# Designing a Minibinder Against the CRISPR Protein Cmr5

Cmr5 is a small bacterial protein belonging to the type III-B CRISPR machinery, an RNA-guided defence against foreign genetic material. The sequence used here may be a single domain of it. The binder is a 63-residue minibinder built mainly from three helices.

Target sequence: MKQNTTGTAITLRTREQQMAESAYQCIEKRADGKRSDEYLSFANSFPSLIHSCGLVQAIAFAKAKGKNDTLEDLAKVLDIPLEELTVNARTKSLSSYMLLSRETLMAAGWLKRYAQALYKNSTEEEKSDDTMLP

Starting binder: NELYKEVADIFEEVTAKIAKKYGDDEEELKKFSKEVQKEGIEKLKERGLDPEKFKERFFQPLQ

The two are predicted to dock like this:
């Protein structure tokens, strides 16, 4: 550990904290895009789709509808290659599939939450109050 | 498992076809989910596969 001695912590982030940070970065990156309304609409629905239909079907729907931004962000948040999510999930053992399903649901939840916070705040008459934060 | 791959391929094909009929809002996705489950189950039965063996991974209980 060659870092300075000012208390730089060893990463103590849980998997969920790592996902939340990654999801925020994904959403912040797209905040300038005109696609934010479409993204938000699907982000609102996608966690429910996983619950009601299952992971394979949710991914297949996203692929069929051209939701590439969502799939790319999910893979980024999960920290796996895109093909691992969109192709290889189909051939996993049941236990690995169920784990991926739970993690994908968590990732989708964070993307939904941040899309609501960053995209919907502007449209829900929320005041632009994050122009200065510590 | 080769059998899970075959079932996943069935659901992917069924899902892609049915997705064209529905939008992506929650009400539409509920209808989509029900139709995909029905069609997937029918396709499995056509192939002599027992849908109950795959429900944990591929579909919700029918209403």
């Amino acid at each position: 550990m060659k870092q300075n001695t000012t208390g730089t912590a060893i990463t103590l982030r849980t998997r969920e904290q790592q996902m939340a940070e990654s999801a925020y970065q994904c959403i912040e990156k797209r905040a300038d895009g005109k696609r934010s309304d479409e993204y938000l609409s699907f982000a609102n629905s996608f966690p429910s789709l996983i619950h009601s239909c299952g992971l394979v079907q949710a991914i297949a729907f996203a692929k069929a509808k051209g939701k590439n931004d969502t799939l790319e962000d999910l893979a980024k948040v999960l920290d796996i290659p895109l093909e691992e999510l969109t192709v290889n999930a189909r051939t996993k053992s049941l236990s690995s599939y169920m784990l991926l399903s739970r993690e994908t649901l968590m990732a989708a939840g964070w993307l939904k939450r941040y899309a609501q916070a960053l995209y919907k705040n502007s449209t829900e008459e929320e005041k632009s109050d994050d122009t200065m934060l510590p | 498992n080769e059998l899970y791959k075959e079932v996943a391929d069935i659901f992917e094909e069924v899902t892609a076809k049915i997705a064209k009929k529905y939008g992506d809002d929650e009400e539409e996705l509920k209808k989509f989910s029900k139709e995909v489950q029905k069609e997937g189950i029918e396709k499995l039965k056509e192939r002599g596969l027992d849908p109950e063996k795959f429900k944990e991974r591929f579909f919700q209980p029918l209403q």

The site on the target is mostly helical. One stretch runs from Ser41 to Cys53 and is rich in serine. A second, from Val56 to Lys65, offers small and greasy side chains such as Ala60 and Phe61. A third, from Asn88 to Met98, combines the positive charges of Arg90 and Lys92 with the nonpolar surface of Leu94, Tyr97 and Met98. Lys67 sits in a loop at the edge.

No molecule described here has been made or tested: the structures and the binding effects alike are computed. Each candidate is compared with the working design, meaning the best one so far.

## 1. S33A, R57N and F58Y

Can the binder's second and third helices take three replacements at once, S33A, R57N and F58Y? They can, with predicted binding essentially unchanged, so the working design stays as it was. Ser33 hydrogen-bonds to the target's Ser52; Ala33 loses that bond but still touches Ser52 and adds Cys53. Arg57 reaches the backbone of the target's Arg90, Lys92 and Ser93, while Asn57 keeps only Leu94. Tyr58 holds Val56 and gains Tyr97. The new nonpolar and aromatic contacts may offset the lost hydrogen bonds.

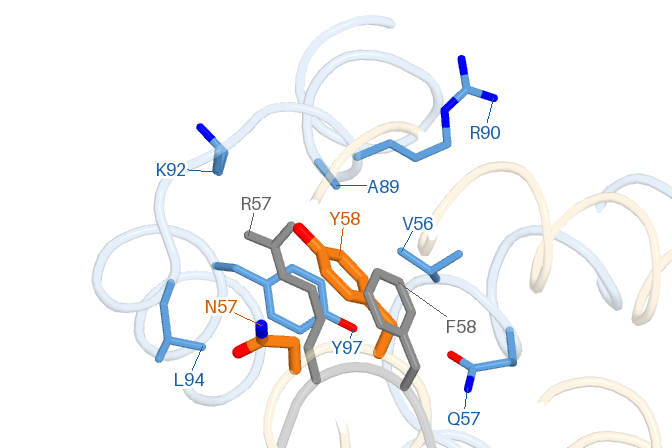
R57N and F58Y on the binder, near target residues Val56, Leu94 and Tyr97; the old side chains are gray, the new ones orange and the target's residues blue. In every panel, a dashed line is a polar contact in that particular model; a bond that most other predictions lack is treated as absent in the text.

## 2. Y4R

What happens if a long positive side chain takes the place of an aromatic one near the start of helix 1, as in Y4R? The candidate ranks worse and is set aside. Tyr4 lies against the target's Leu94. Arg4 leaves that leucine and instead touches Thr91, hydrogen-bonding to its backbone. A likely reason is that the new polar contact does not repay the lost contact between two nonpolar surfaces.

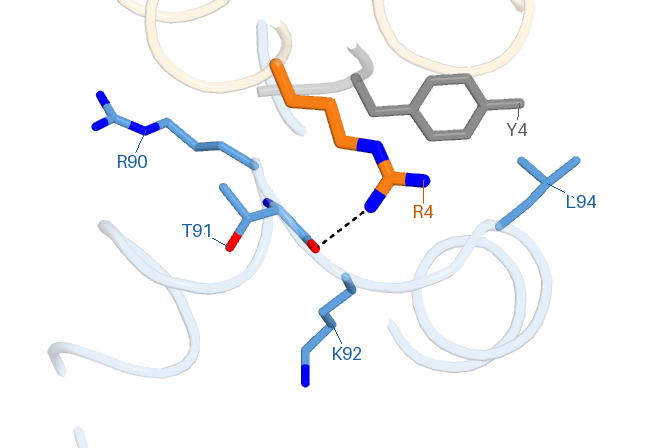
Y4R on the binder, beside target residues Thr91 and Leu94.

## 3. E56L

Would a greasy residue serve better at position 56 on helix 3, next to the target's Leu94 and Met98? With E56L, the modelled interaction gets weaker, and the working design is kept. Glu56 only grazes Leu94 and Met98, and Leu56 only grazes Tyr97 and Met98. Contacts this slight do not explain the drop. All they show is that a nonpolar side chain gains no firm hold here, despite its nonpolar neighbours.

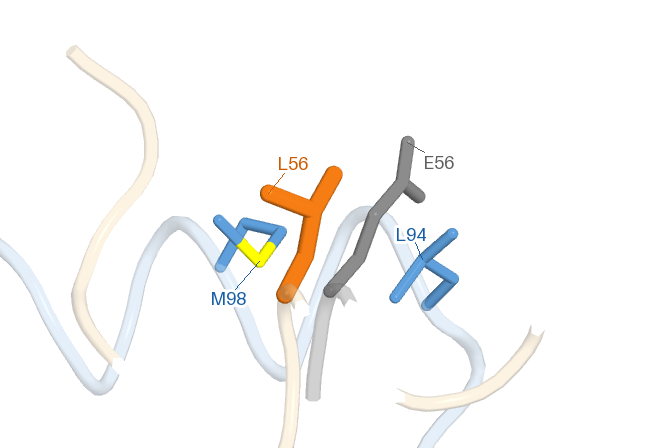
E56L on the binder, beside target residues Leu94 and Met98.

## 4. R57L

Does Arg57 need its charge, or will leucine do? R57L on its own makes little difference to predicted affinity, and the working design does not change. The arginine side chain hydrogen-bonds to the backbone of the target's Arg90, Lys92 and Ser93, and all of those bonds go. Leu57 still rests against Leu94 and Tyr97, and adds Met98. The extra nonpolar contact probably makes up for the missing hydrogen bonds.

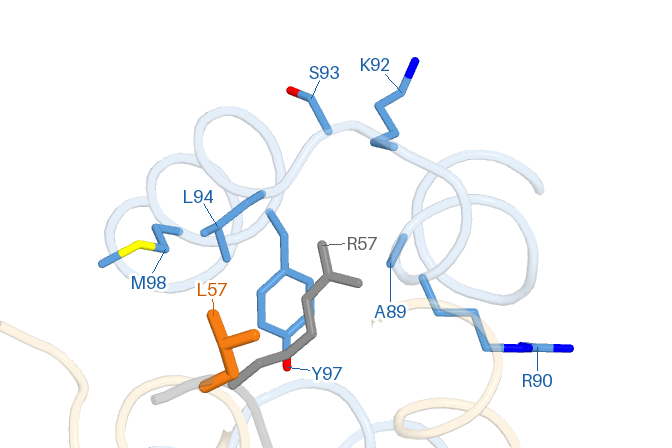
R57L on the binder, among target residues Lys92, Leu94, Tyr97 and Met98.

## 5. A8Q, A16Q, E56D and F59Y

Can the binder carry more polar character at four places, through A8Q, A16Q, E56D and F59Y? This combination is computed to be unfavorable, and none of it is carried forward. Gln8 still touches the target's Arg90, Gln16 still grazes Ala64, and Tyr59 still grazes Cys53 and Gln57. Asp56 loses its faint contact with the target. Elsewhere, the binder's Ala19 lets go of Lys65 and its Phe58 lets go of Val56. Those losses may contribute, but the contacts cannot say which replacement is to blame.

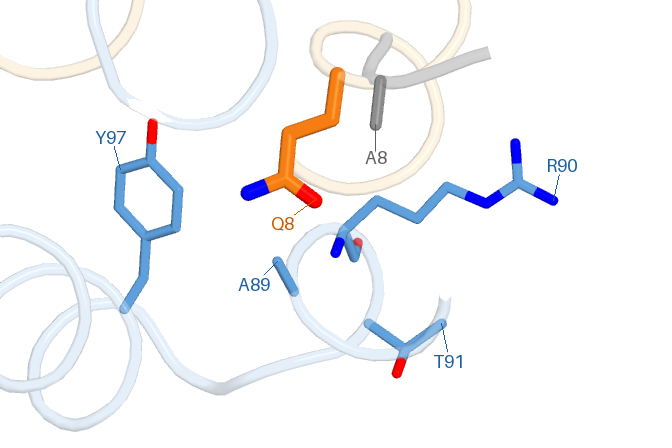
A8Q on the binder, beside target residues Arg90 and Tyr97.

## 6. A8L, A19D, E26Q and R57V

What if A8L and R57V add bulk or greasiness while A19D and E26Q alter the polar edge? Predicted binding is far weaker, and the working design stands. Leu8 does gain the target's Tyr97 alongside Arg90, and Asp19 keeps its backbone hydrogen bond to Lys65. Val57, however, merely grazes its surroundings, with all of Arg57's hydrogen bonds gone. Glu12 also loses its salt bridge to Lys63, and Phe58 its contact with Val56. The scattered losses suggest a disturbed fit, though no single replacement can be blamed.

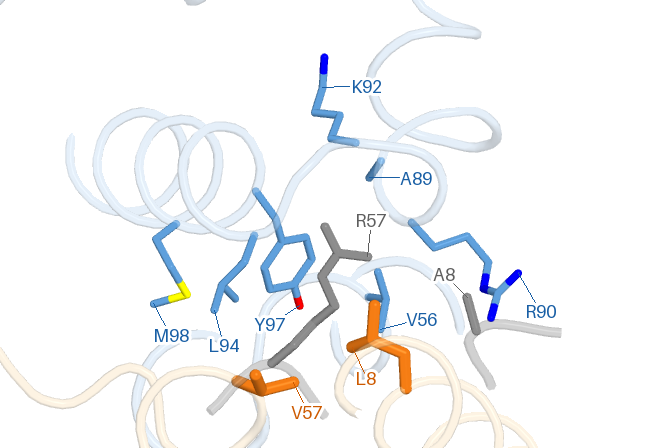
A8L and R57V on the binder, among target residues Arg90, Leu94 and Tyr97.

## 7. E12R, A16V, F32L and F58M

Can the binder reverse a charge beside the target's Arg90 while also reshaping three nonpolar positions, with E12R, A16V, F32L and F58M? The candidate ranks about level, so nothing is carried forward. Glu12 forms salt bridges with Lys63 and Arg90; Arg12 places like charge near Arg90. Val16 does no more than graze Ala60. Leu32 keeps Phe61 but drops Leu49, and Met58 drops Val56 while its backbone still bonds to Gln57. The contacts look poorer, and they do not explain why the prediction holds steady.

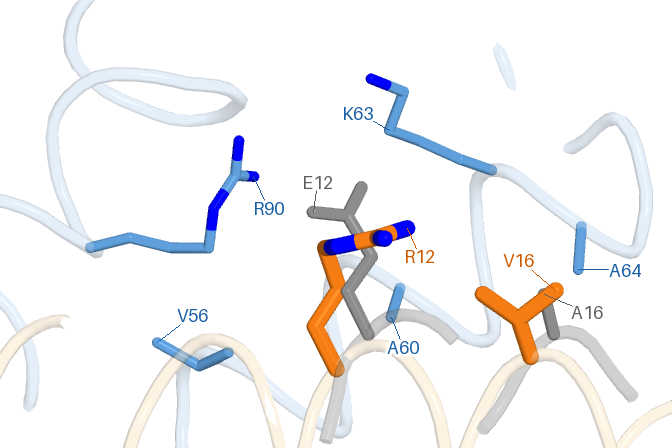
E12R and A16V on the binder, near target residues Ala60, Lys63 and Arg90.

## 8. D9P, T15K and A16G

How much change can the middle of helix 1 absorb, given D9P, T15K and A16G together? The set is expected to reduce affinity severely, and the working design remains. Before the change, Asp9 pairs with the target's Arg90, Thr15 nestles among Gln57, Ala60 and Phe61, and Ala16 grazes Ala64. Afterwards the model settles on no reliable placement, so there are no new contacts to read. Proline and glycine both tend to weaken helices, which is a plausible cause, but the three effects cannot be separated.

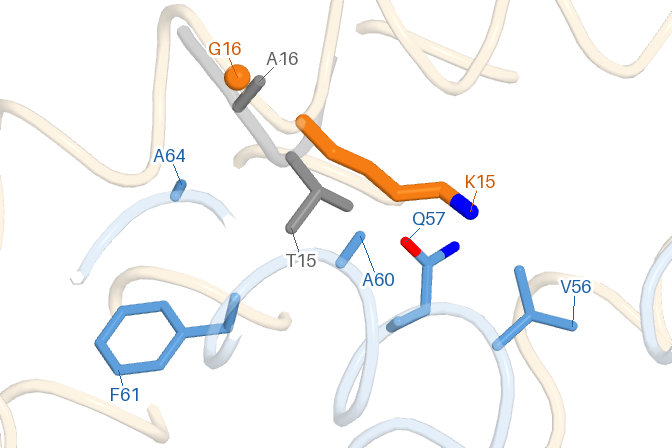
T15K and A16G on the binder, near target residues Gln57, Ala60, Phe61 and Ala64.

## 9. Y4N, D9R, F32Y and R57E

What if charges are flipped at two positions, with D9R and R57E, alongside Y4N and F32Y? The candidate ranks far worse and is dropped. Asp9 had a salt bridge to the target's Arg90; Arg9 makes no lasting contact, and neither does Asn4. Glu57 only skims Val56 and Arg90. Tyr32 fares better locally, touching Cys53, Gln57 and Phe61 and hydrogen-bonding to the backbone of Gln57. Putting positive charge where Asp9 had faced Arg90 is a likely part of the trouble, though four replacements changed together.

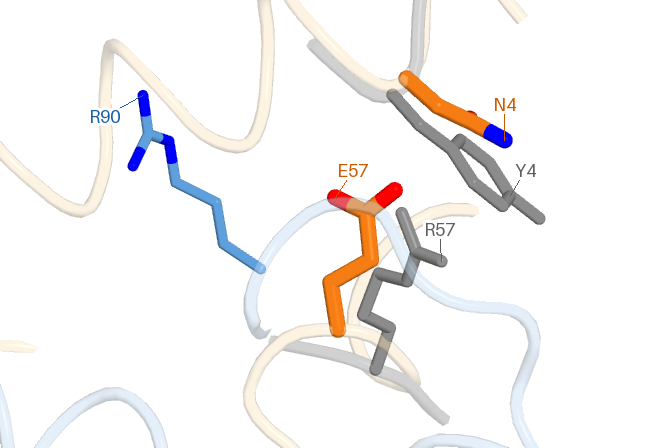
Y4N and R57E on the binder, with target residue Arg90; the old binder is laid onto the new pose.

## 10. N1S, K20D and F59L

Can three residues with only light contact matter, as N1S, K20D and F59L would test? Here predicted binding is stronger, so Ser1, Asp20 and Leu59 all join the working design. Ser1 still brushes the target's Thr91, and Leu59 loses the faint touch that Phe59 had on Cys53 and Gln57. At position 20 the contact with Lys65 stays slight, but a positive side chain has become a negative one. That better charge match may help. The binder's Glu26 also gains a hydrogen bond to Ser48, and the gain cannot be assigned to any one replacement.

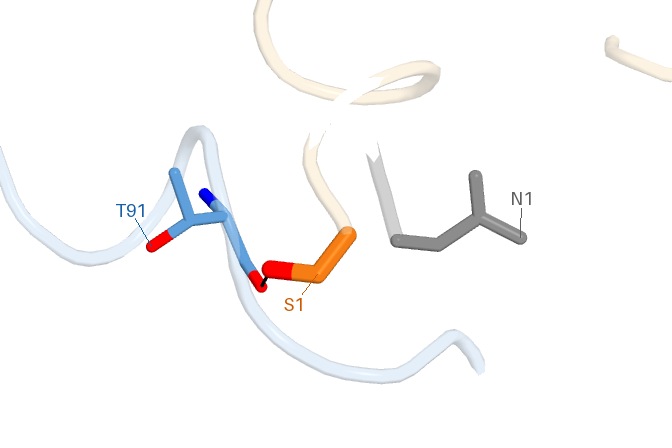
N1S on the binder, beside target residue Thr91.

## 11. T15V

Is threonine the best choice at position 15, facing the target's Ala60 and Phe61, or would T15V suit the spot? The lone replacement is computed to be favorable, and Val15 enters the working design. Valine keeps both contacts and adds Gln57. A few neighbouring contacts fade: Glu12 leaves Ala60, and Ala19 leaves Lys65. Valine is about the size of threonine but has no hydroxyl group, so the likely benefit is a less polar side chain against a largely nonpolar patch.

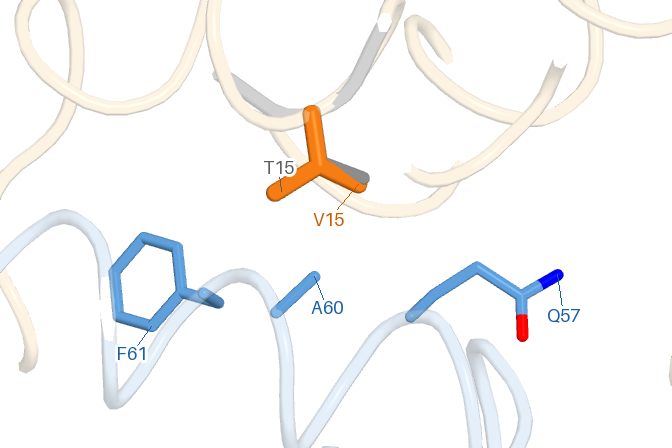
T15V on the binder, among target residues Gln57, Ala60 and Phe61.

## 12. V15Q

What does a longer, polar side chain do at the same position, in V15Q? It makes the modelled interaction much weaker, and Val15 stays. Gln15 does find a hydrogen bond to the target's Gln57 and still touches Ala60, but its contact with Phe61 disappears. Contacts near the start of the binder go too, among them Lys5 against Thr91. The simplest inference is that a polar side chain is a poor partner for Phe61, and one hydrogen bond is not enough compensation.

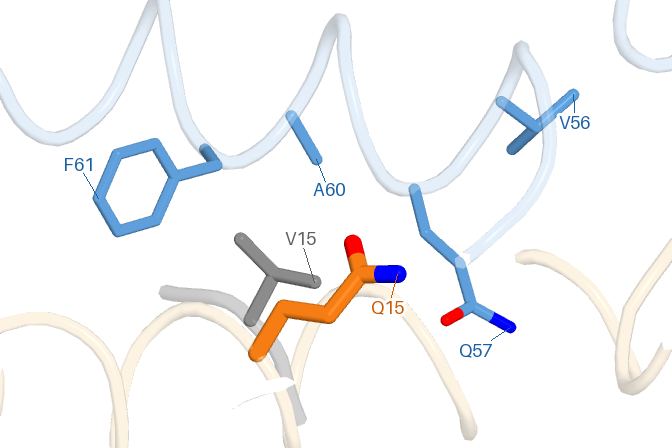
V15Q on the binder, among target residues Gln57, Ala60 and Phe61.

## 13. K5Q

Does the positive charge at position 5 do any harm in a region that contains the target's Arg90? Replacing it through K5Q leaves predicted affinity about where it was, so Lys5 remains. Both side chains rest against Thr91. Ser1 loses a backbone hydrogen bond to Thr91, while the binder's Glu26 picks up a salt bridge with Lys112. The preserved Thr91 contact fits the flat result, and suggests that charge matters little here.

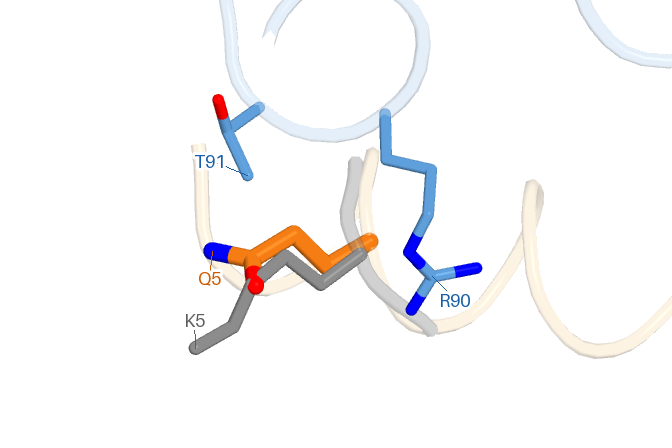
K5Q on the binder, beside target residues Arg90 and Thr91.

## 14. E26D

Is the length of the acid at position 26 important where it meets the target's serines? The single replacement E26D barely shifts the prediction, and Glu26 stays in the working design. Glu26 hydrogen-bonds to Ser48 and rests against Ser45. Asp26, one carbon shorter, hydrogen-bonds to Ser45 instead. Either acid finds a serine partner, which probably explains the even result.

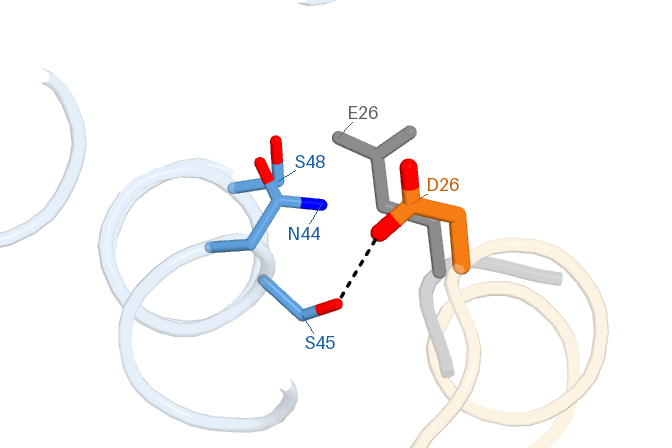
E26D on the binder, beside target residues Ser45 and Ser48.

## 15. E12I, V15L, E26F and E56N

Could the interface work with fewer acids and more bulk, using E12I, V15L, E26F and E56N? The prediction drops sharply, and the working design is retained. Its Glu12 pairs with the target's Arg90, Val15 sits among Gln57, Ala60 and Phe61, Glu26 bonds to Ser48, and Glu56 touches Leu94. The candidate yields no trustworthy arrangement on the target, so its own contacts are unknown. Losing the charge that pairs with Arg90 may contribute, but the replacements were not tried separately.

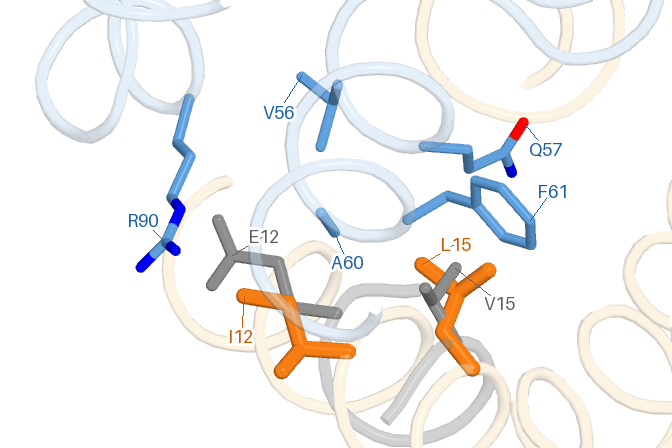
E12I and V15L on the binder, near target residues Ala60, Phe61 and Arg90.

## 16. Y4R, E56D and R57L

How does Y4R behave in the updated background, joined by E56D and R57L? The candidate comes out roughly even, and none of the three is adopted. Tyr4 now lies against the target's Ser93 rather than Leu94, and Arg4 moves onto Leu94. Asp56 keeps Glu56's contact with Leu94. Leu57 loses the arginine's side-chain hydrogen bonds but still touches Tyr97. Phe58 also gives up Val56. With contacts both kept and lost, a neutral prediction is reasonable.

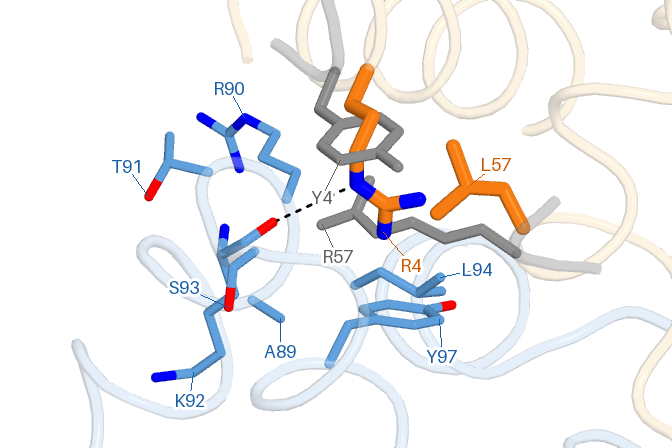
Y4R and R57L on the binder, among target residues Thr91, Ser93, Leu94 and Tyr97.

## 17. S1A, E12D and L62A

Can three side chains be trimmed, through S1A, E12D and L62A, without cost? Predicted binding is far weaker, and the working design is untouched. Asp12 keeps the salt bridge to the target's Arg90 but no longer rests against Val56 or Arg90's side chain. Ala1 loses a backbone hydrogen bond to Thr91. Position 62 has no lasting contact either way. The shorter acid's reduced reach may be part of the cause, yet the contacts do not fully account for so large a fall.

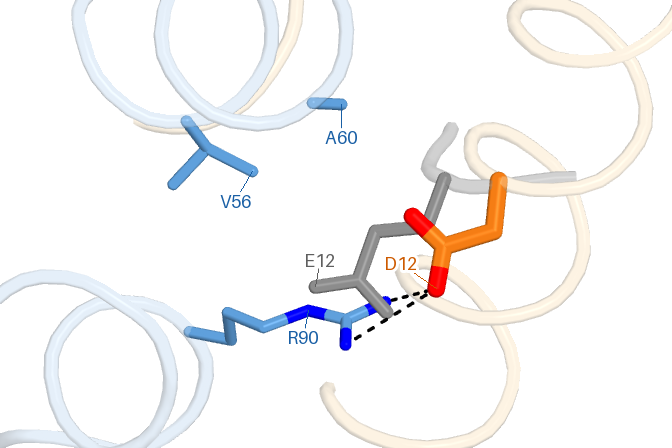
E12D on the binder, beside target residues Val56 and Arg90.

## 18. Y4R, D9Q, Y22Q and F32R

What if Y4R is joined by D9Q, Y22Q and F32R? The group is computed to be strongly unfavorable, and all four are left out. Arg4 hydrogen-bonds to the backbone of the target's Thr91, and Gln22 keeps its own backbone bond to Lys65. Gln9, however, loses the salt bridge to Arg90. Arg32 keeps only Phe61, where Phe32 also touched Leu49 and Cys53. Placing a charge in that nonpolar pocket is a probable contributor, alongside the lost salt bridge.

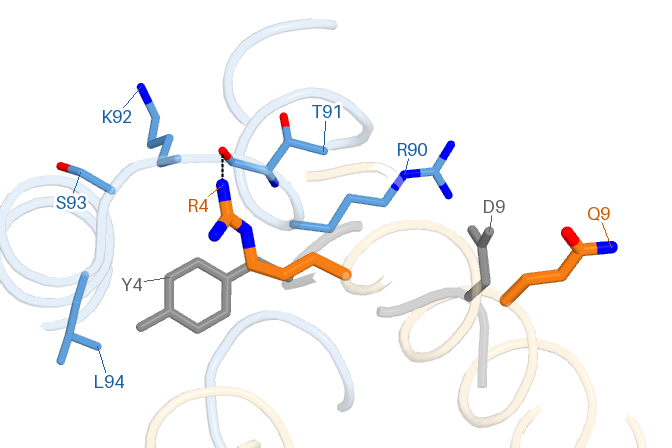
Y4R and D9Q on the binder, near target residues Arg90, Thr91 and Leu94.

## 19. Y4R, L29I, S33A and E56D

And if Y4R and E56D are combined with two helix 2 replacements, L29I and S33A? This candidate ranks better, and Arg4, Ile29, Ala33 and Asp56 all enter the working design. Arg4 touches the target's Thr91 and hydrogen-bonds to its backbone. Ile29 keeps Ser45, Leu49 and Phe61 and adds Ser48. Ala33 gives up the hydrogen bond to Ser52 but stays against Ser52 and Cys53, and Asp56 stays on Leu94. The broader contact of Ile29 may help, though the gain belongs to the set.

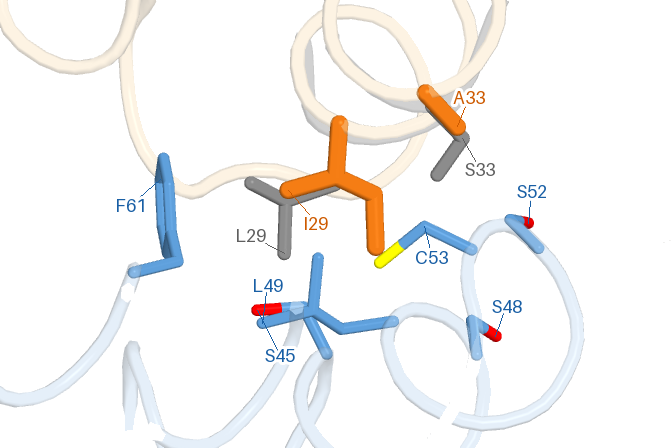
L29I and S33A on the binder, among target residues Ser45, Ser48, Leu49, Ser52 and Cys53.

## The overall best

The working design after this last candidate is the overall best, and it ranks far better than the starting binder. It carries N1S, Y4R, T15V, K20D, L29I, S33A, E56D and F59L.

Final binder: SELRKEVADIFEEVVAKIADKYGDDEEEIKKFAKEVQKEGIEKLKERGLDPEKFKDRFLQPLQ

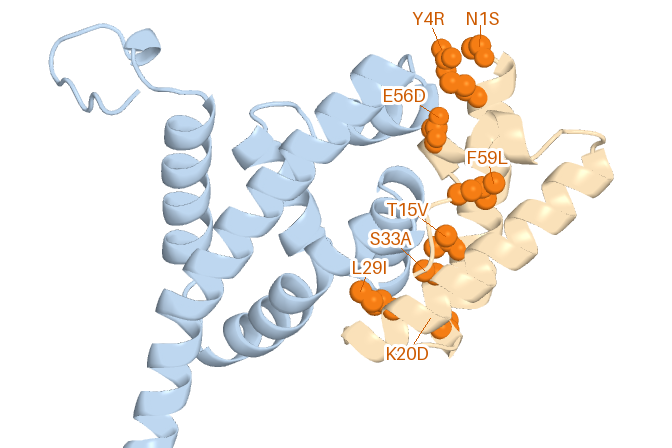
The whole final complex, with the target in pale blue, the binder in pale orange and the side chains that differ from the start as orange spheres.

## What this target wants from a binder

The clearest lesson sits at binder position 15, facing the target's Gln57, Ala60 and Phe61. The predictions favor a compact nonpolar side chain: valine beats threonine and far outranks glutamine, each in a single-replacement comparison. Lysine and leucine appear only in groups that fall sharply, so their own effects remain open.

Near the target's Arg90, the predictions lean toward acids. Every group that removes Asp9 does far worse, though never in isolation. Glu12 is less clear-cut: isoleucine and aspartate appear in much weaker groups, yet arginine appears in a neutral one. Keeping both acids is the cautious choice. An acid at position 20, near Lys65, belongs to a favorable set, and at position 26 either glutamate or aspartate can meet the target's serines.

On helix 2, nonpolar side chains at 29, 32 and 33 suit the surface formed by Leu49, Cys53 and Phe61. Isoleucine at 29 and alanine at 33 come with a favorable group, while arginine at 32 comes with a very poor one.

Helix 3 is more forgiving. Position 57 accepts leucine in place of arginine without a predicted cost, but valine and glutamate occur in much weaker groups. At 56, leucine alone is unfavorable, and aspartate gives mixed results depending on its companions. Position 4 also depends on context: arginine hurts alone in the starting design, yet is part of the final improvement.

What to avoid, on these predictions, is polar bulk against Phe61, positive charge in place of Asp9, and helix-weakening residues in the middle of helix 1, with the last two inferred only from combined replacements.